# Designing a minibinder against lumazine synthase

A valine sits on a surface helix of bacterial 6,7-dimethyl-8-ribityllumazine synthase, forming a hydrophobic patch with the isoleucine beside it, amid polar and charged neighbors. This enzyme is the target, and the binder is a helical miniprotein of 81 residues. All structures and binding effects described here are predictions, not measurements.

Target sequence: MLENSQANRVFDESVCGDLKDSSKRFAIIVSTYNSDISSGLLNGCLKALDECNISESQYKVVETDGAFELPLLAKICAESFDAVICLGAVIKGDTAHFDYVAGECARGLQEVSLGCQKPIIFGVLTTLTLEQAIVRSSDDSHNKGYESALTALKMCSLCDKLKKIE

Starting binder: GLTPREGYDDAVADIGDPDRVARAFGNFAYRQWRAVKDSDDEEERRRKQRNARETLRVVIEKITDEEDRAKFQRNLAEVEQ

Here is the predicted structure of the unmutated complex.
């Protein structure tokens, strides 16, 4: 029982969904407030997309200053992309507004996703310390950006299947 | 902020995988230094160098994989000269 969480870590995951070699388009919106962390998340995200044969012509990277802006940008991008992957880091020790920024970001993205019926992926680290964010943005299978790209692909596939059920 | 040792301990308490934490810290600190080692911004360059030196020393002490330790020892030698 105690080993189940590590046993569920799958780095070589064949479940890119049915979207391998698809024509789906992705917006990747990166908050640069903690740019060293965000660049790691982006690298992980792009690695996952590349491993699933999503070409560079199928995605666009957009940068913004902070996590608070992500819901608006995601809403705009959702009009022209099949899914949106939002990346960033909000670290409690950096601001007295931690709960407010992290909470409003998560709530706003969920609202956009439900409203547009498209995957809007919350790839934003909300950690107590910078050090926790460093590990979760490192070059391994637990990179939040990597996981977020895989989630976007799986959700696109699942949403397509559900919309076609008669 | 946390010292490198305090940060290592904090991340291990959160993640539970000491060598994974050590690798992440060592690679992050070294990459941060490499990005600025030739920069005209002397204050940032010195700050990243100090952080990389201190972090890599903790990593070398804590990591158990011998090949990773050797890599980080080489990285530290480069950061120091």
């Amino acid at each position: 029982m105690l080993e189940n969480s590590q046993a569920n870590r799958v780095f070589d995951e064949s479940v890119c969904g049915d979207l391998k070699d698809s024509s789906k388009r992705f917006a990747i919106i990166v908050s640069t407030y903690n740019s060293d962390i965000s660049s790691g998340l982006l690298n992980g995200c792009l690695k996952a997309l590349d491993e699933c044969n999503i070409s560079e012509s199928q995605y666009k990277v957009v940068e913004t200053d902070g996590a608070f802006e992500l819901p608006l940008l995601a809403k705009i991008c959702a009009e022209s992309f099949d899914a949106v992957i939002c990346l960033g880091a909000v670290i409690k020790g950096d601001t007295a507004h931690f709960d407010y920024v992290a909470g409003e970001c998560a709530r706003g993205l969920q609202e956009v996703s439900l409203g547009c019926q498209k995957p809007i992926i919350f790839g934003v680290l909300t950690t107590l310390t910078l050090e926790q964010a460093i590990v979760r943005s490192s070059d391994d299978s637990h990179n939040k950006g990597y996981e977020s790209a895989l989630t976007a692909l799986k959700m696109c596939s699942l949403c397509d299947k559900l919309k076609k059920i008669e | 902020g946390l010292t490198p040792r305090e940060g290592y301990d904090d991340a291990v308490a959160d993640i539970g995988d000491p060598d994974r934490v050590a690798r992440a810290f060592g690679n992050f600190a070294y990459r941060q230094w490499r990005a600025v080692k030739d920069s005209d911004d002397e204050e940032e360059r010195r700050r990243k160098q100090r952080n990389a030196r201190e972090t890599l020393r903790v990593v070398i002490e804590k990591i158990t994989d011998e090949e990773d330790r050797a890599k980080f020892q080489r990285n530290l030698a480069e950061v120091e000269q």

That valine is target V135, and the binder initially surrounds it with I15 from helix 1 and V21, A24 and F25 from helix 2. Each candidate below is made from the best design so far, called the template, and compared with it.

## The helix 2 face and positions outside the interface

What happens with F25H, which replaces a helix 2 phenylalanine resting against target E131, I134 and V135?

Result: The candidate ranks far worse, and the starting design remains the template. No reliable bound arrangement emerges. Histidine keeps a flat ring but is more polar, which probably suits the hydrophobic patch poorly.

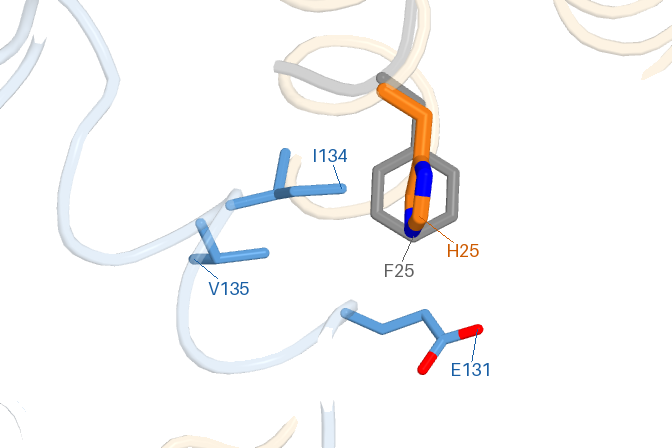
F25H beside target E131, I134 and V135, with the old side chain in gray, the new one in orange and target residues in blue. Dashes in these pictures mark polar contacts in a single prediction; a bond that most other predictions lack is treated as absent in the text.

What does R5Q do on helix 1, where the arginine has no lasting contact with the target?

Result: It brings a predicted gain and becomes the template. The glutamine has no steady target partner either, so direct contacts do not explain the improvement.

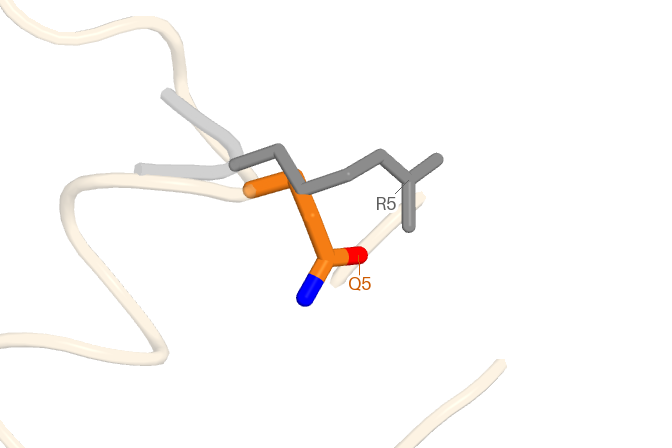
R5Q, with no target residue near enough to draw.

How does F25L fare, putting leucine where the binder's ring meets target E131, I134 and V135?

Result: The predicted loss is large, so the template keeps F25. The candidate cannot be placed on the target with confidence. Leucine is hydrophobic too, which suggests that this template also depends on the ring's size or shape.

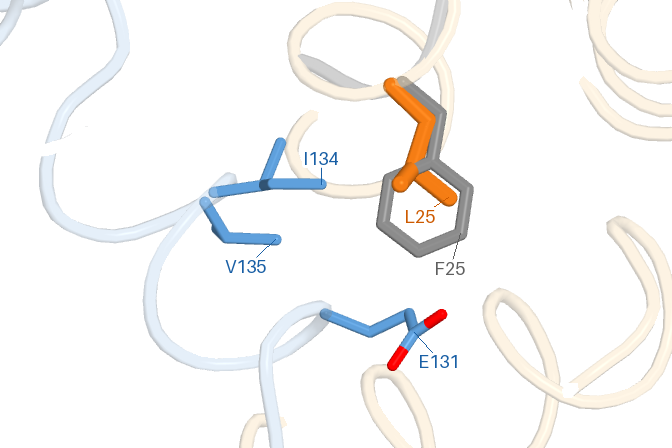
F25L laid onto the earlier design's pose, with target E131, I134 and V135.

What about F25L+N75H, which pairs the same substitution at target E131, I134 and V135 with one at a helix 4 asparagine outside the interface?

Result: This pair ranks far worse and is dropped. Its position on the target is uncertain. F25L alone has the same effect, so there is no need to blame N75H.

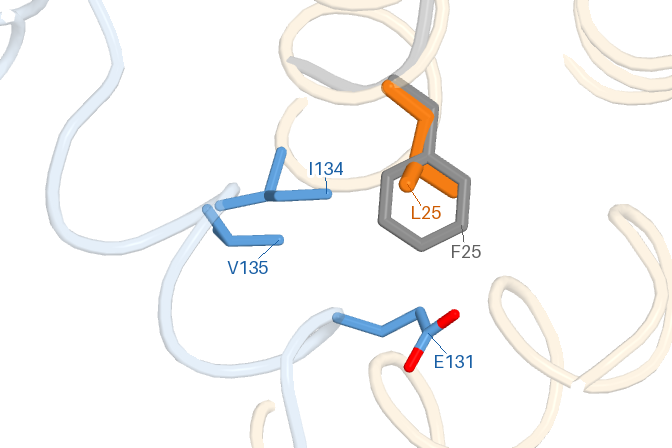
F25L from F25L+N75H, laid onto the earlier design's pose beside target E131, I134 and V135.

And N75H alone, at that asparagine with no steady target partner?

Result: The ranking is essentially unchanged, and the template stays as it is. The histidine also makes no lasting contact, consistent with a position that has little bearing on the interface.

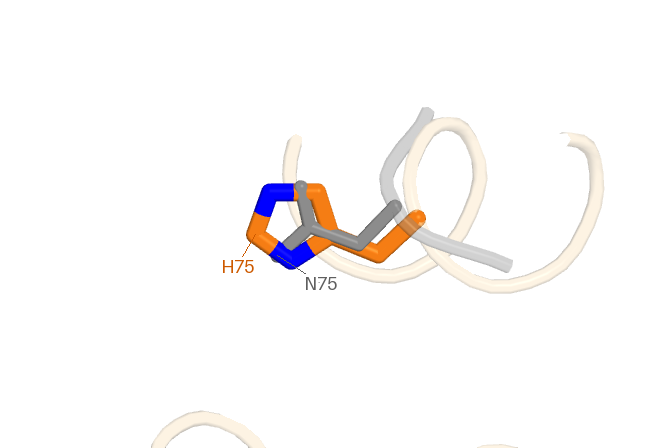
N75H, with no target residue close enough to show.

## Helix 1 and the neighboring hydrophobic patch

What follows from D10I, which replaces a helix 1 aspartate that hydrogen bonds to target T129?

Result: A large predicted loss leaves D10 in the template. No dependable pose is found. Isoleucine's side chain cannot accept a hydrogen bond, so losing that polar link is a likely cause.

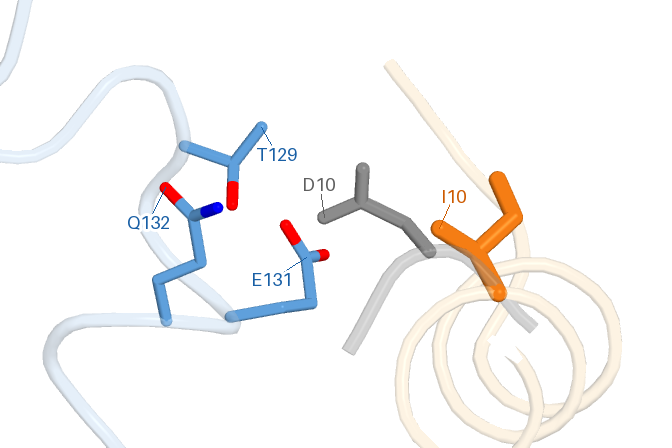
D10I beside target T129, E131 and Q132.

How does D10S compare, with serine replacing the aspartate that bonds to target T129?

Result: It too ranks far worse than the template and is set aside, with no convincing placement on the target. Serine can form hydrogen bonds, but it is shorter and neutral. The position appears to need aspartate's reach or charge as well as its polarity.

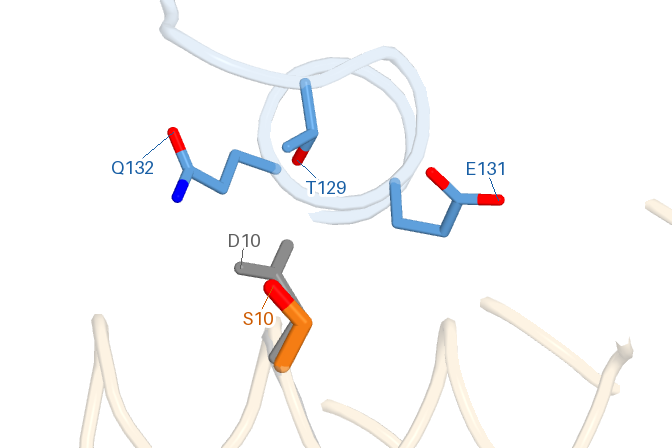
D10S laid onto the earlier design's pose, with target T129, E131 and Q132.

What does F25L+E66P do, changing both the ring against target E131, I134 and V135 and a helix 4 glutamate with no steady target contact?

Result: Neither substitution is kept, as the predicted loss is large. The bound arrangement is unresolved. Proline can disrupt a helix, but F25L already causes a large loss on this template, so the effect of E66P is unknown.

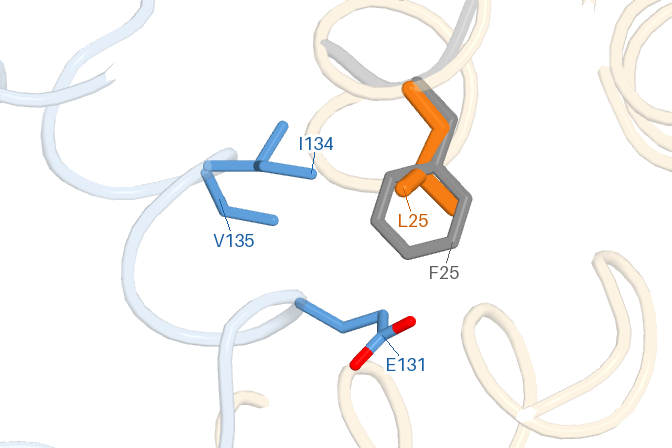
F25L from F25L+E66P, laid onto the earlier design's pose beside target E131, I134 and V135.

What happens with I15R, at a helix 1 isoleucine that lies against target V135 and R136 in the current template?

Result: The candidate ranks far worse and is discarded. The binder adopts a different pose, in which R15 has no steady target contact. A long, positive side chain may fit poorly against target V135 and be repelled by target R136.

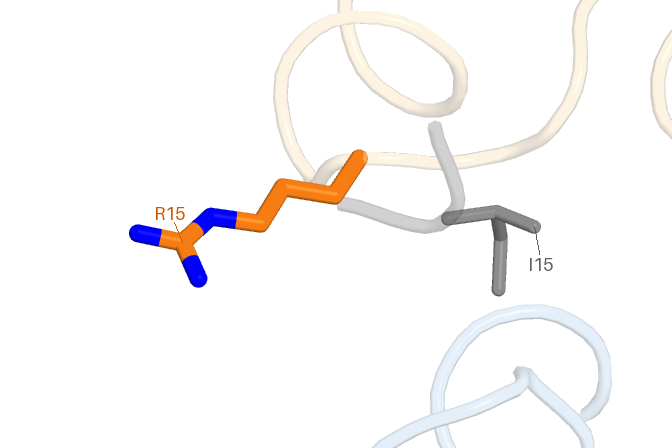
I15R with the old binder laid onto the new pose and no target residue near enough to draw.

What comes of D14E, which lengthens a helix 1 aspartate that touches target Q132 and forms a salt bridge with target R136?

Result: The template keeps D14, because the substitution brings a large predicted loss. No trustworthy pose remains. The charge is the same, so the extra methylene probably misplaces the carboxylate or crowds its neighbors.

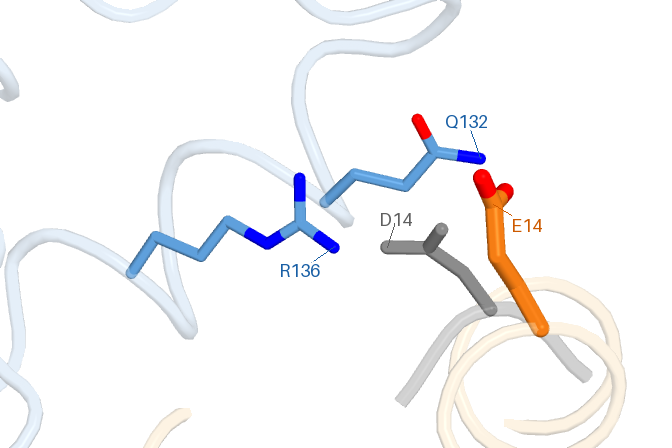
D14E laid onto the earlier design's pose, with target Q132 and R136.

How does G7H fare, adding a side chain where a helix 1 glycine only grazes target E131?

Result: It ranks far worse, and G7 stays. The histidine hydrogen bonds to target E131, binder D14 trades packing against target Q132 for a hydrogen bond, and binder I15 also reaches Q132. However, binder L2 leaves target E131, binder D10 loses its bond to target T129, and binder R20 comes close to the like charge of target R136. The added bulk seems to buy a local bond by disturbing the wider interface.

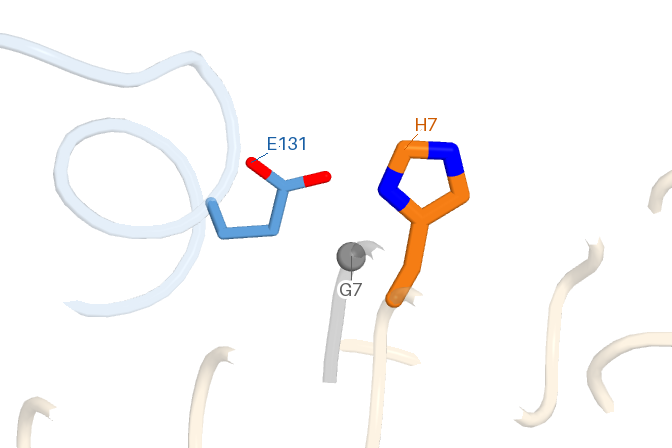
G7H beside target E131.

What does F25A do, leaving a methyl group where the binder's ring covers target E131, I134 and V135?

Result: The predicted loss is large, and the template is unchanged. The candidate has no well-defined position on the target. Alanine is probably too short to cover the hydrophobic patch.

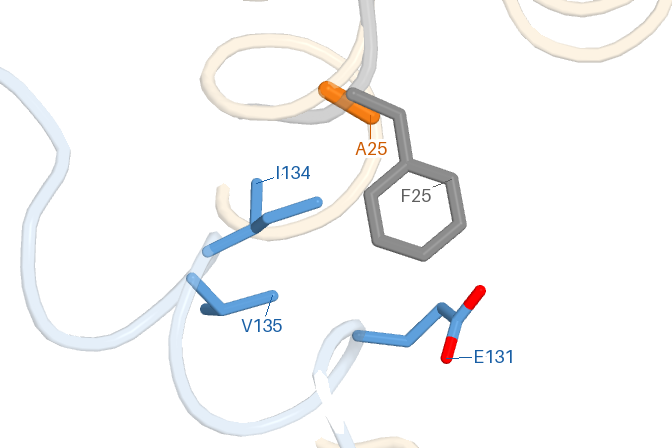
F25A laid onto the earlier design's pose, with target E131, I134 and V135.

## Around target V135 and beyond the contact surface

What about I15D+R34Q, which replaces the isoleucine against target V135 and R136 along with a helix 2 arginine that has no steady target contact?

Result: The pair ranks better and becomes the template, with R5Q retained. Binder D15 still touches target V135, though no longer R136. Binder R20 gains a hydrogen bond to target H142 while giving up its contact with target V135 and its salt bridge to target D140.

A negative charge may suit the neighborhood of target R136, which would also fit the I15R result, but D15 forms no salt bridge there. Neither substitution is tested alone, so the gain belongs to the pair.

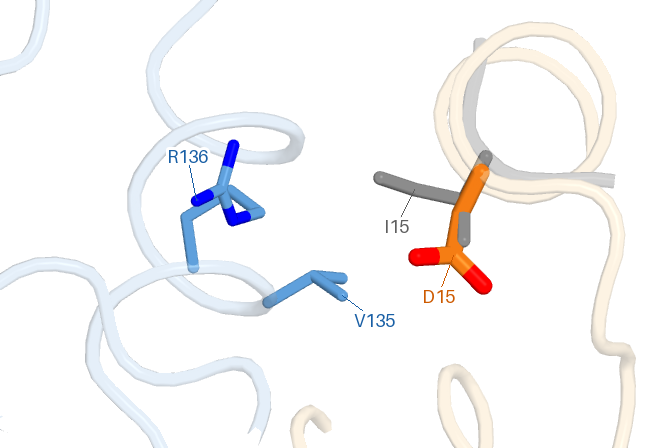
I15D from I15D+R34Q, beside target V135 and R136.

What happens when Q5R restores the original arginine, replacing a helix 1 glutamine that has no lasting target contact?

Result: The reversal is a predicted loss, so Q5 stays. The arginine again finds no steady partner on the target. Glutamine is now favored in two backgrounds, for reasons the contacts do not reveal.

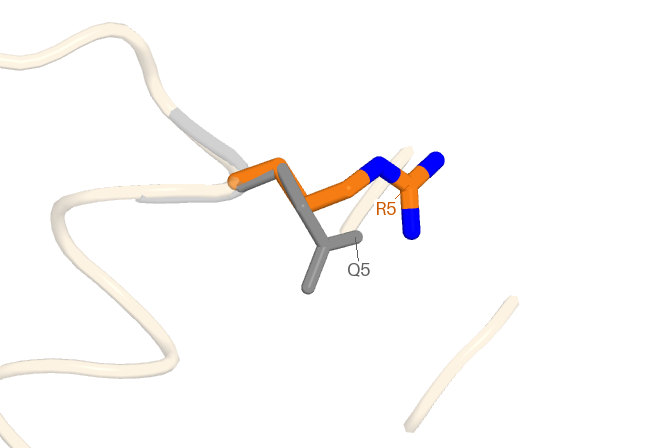
Q5R, with no target residue close enough to draw.

How does F25L fare on this template, where the phenylalanine still lies against target E131, I134 and V135?

Result: This time it ranks better, and it joins the template. The leucine contacts target E131 and I134 but not V135. Binder L2 moves from target E131 to T129, and binder R20 loses its hydrogen bond to target H142.

The only difference from the earlier F25L candidate is I15D+R34Q. That pair may let the binder settle in a way that accommodates a smaller hydrophobic side chain. A substitution's outcome on one template need not hold on another.

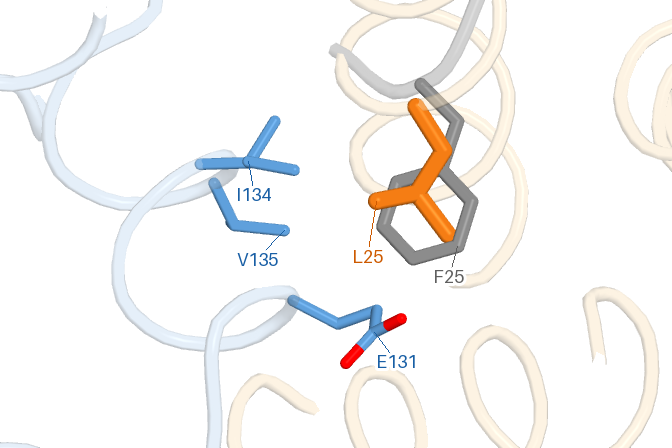
F25L beside target E131, I134 and V135.

## The edge along target T129, E131 and Q132

What does L2K do in the binder's opening loop, where the leucine now rests on target T129?

Result: The candidate ranks worse, and L2 is retained. The lysine only brushes target T129, while binder D10 loses its packing there and its hydrogen bonds to target T129 and Q132. Leucine's nonpolar contact plausibly helps hold those polar groups in position.

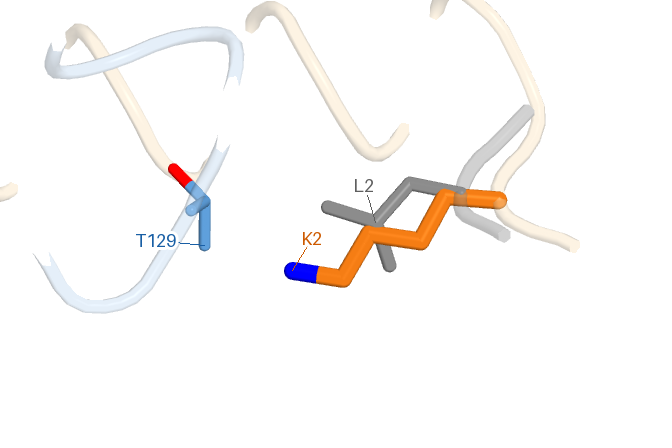
L2K beside target T129, with the old binder laid onto the new pose.

What follows from D14L, at the helix 1 aspartate that in this template simply lies against target Q132?

Result: A large predicted loss keeps it out of the template. The leucine still touches target Q132, but the pose shifts and binder D15 loses contact with target V135. Taken with D14E, this suggests that the position favors aspartate's particular combination of compact size and polarity.

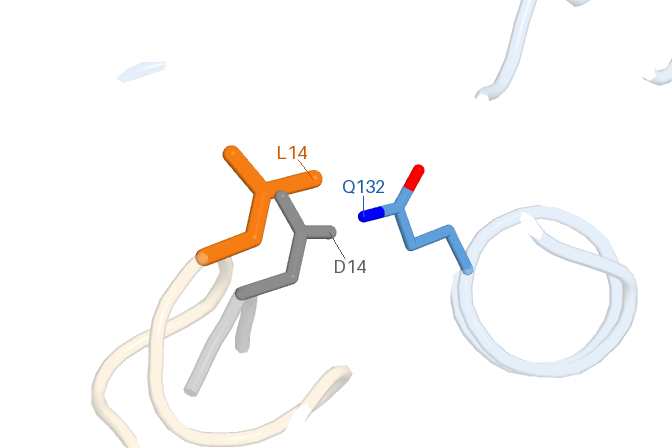
D14L beside target Q132.

How does G7Y fare, placing tyrosine where the helix 1 glycine just skims target E131?

Result: It ranks far worse and is not adopted. The tyrosine lies against target E131, and binder R20 gains contact with target D140. Meanwhile, binder L2 and D10 lose their packing against target T129, and binder A11 leaves target E131. As with histidine, a ring here probably prevents helix 1 from sitting closely against the target.

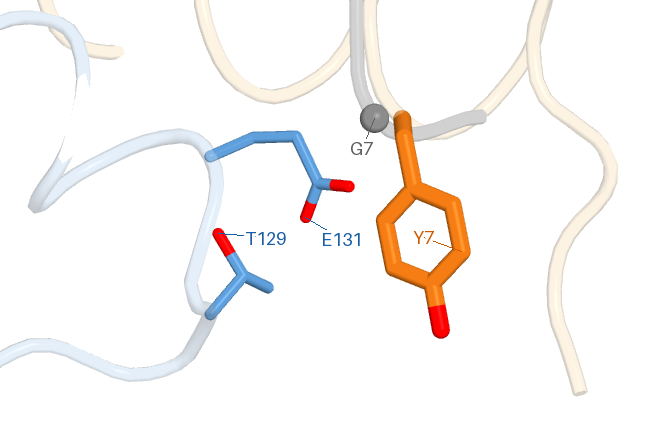
G7Y beside target T129 and E131, with the old binder laid onto the new pose.

## The whole interface

The best design carries R5Q+I15D+F25L+R34Q. It ranks far better than the starting binder, and its interface is predicted with confidence.

Final binder: GLTPQEGYDDAVADDGDPDRVARALGNFAYRQWQAVKDSDDEEERRRKQRNARETLRVVIEKITDEEDRAKFQRNLAEVEQ

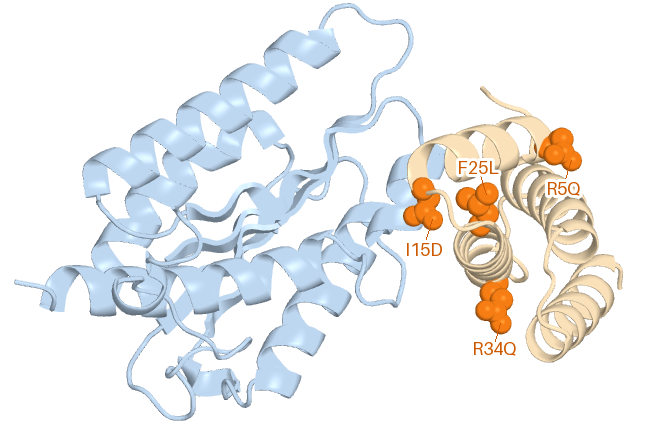
The final complex, with the target in pale blue, the binder in pale orange and side chains that differ from the start as orange spheres.

The predictions favor a binder whose helix 2 covers the target's hydrophobic patch. Binder V21 and A24 meet target V135, L25 meets target E131 and I134, and F28 meets target D36, I37 and I134. At the margins, binder R20 touches target H142, and binder Q32 hydrogen bonds to target D36. Of these positions, only 25 is varied. It favors a substantial hydrophobic side chain: phenylalanine over histidine, alanine or leucine without I15D+R34Q, and leucine over phenylalanine with that pair.

Along helix 1, the predictions favor a close fit made with short side chains. That means aspartate at binder position 10 to hydrogen bond with target T129 and Q132, aspartate at 14 against target Q132, and glycine at 7, which appears to leave room for binder A11 to meet target E131. Leucine at binder position 2 completes this edge at target T129. Aspartate at 15, beside target V135, is favored together with glutamine at 34, and glutamine at 5 is preferred despite having no steady contact.

The changes to avoid, as computed, are rings at binder position 7, positive side chains at 2 or 15, and replacements for D10 or D14, even one as mild as D14E. A new contact appears to be worth little against this target if it unseats the contacts around it.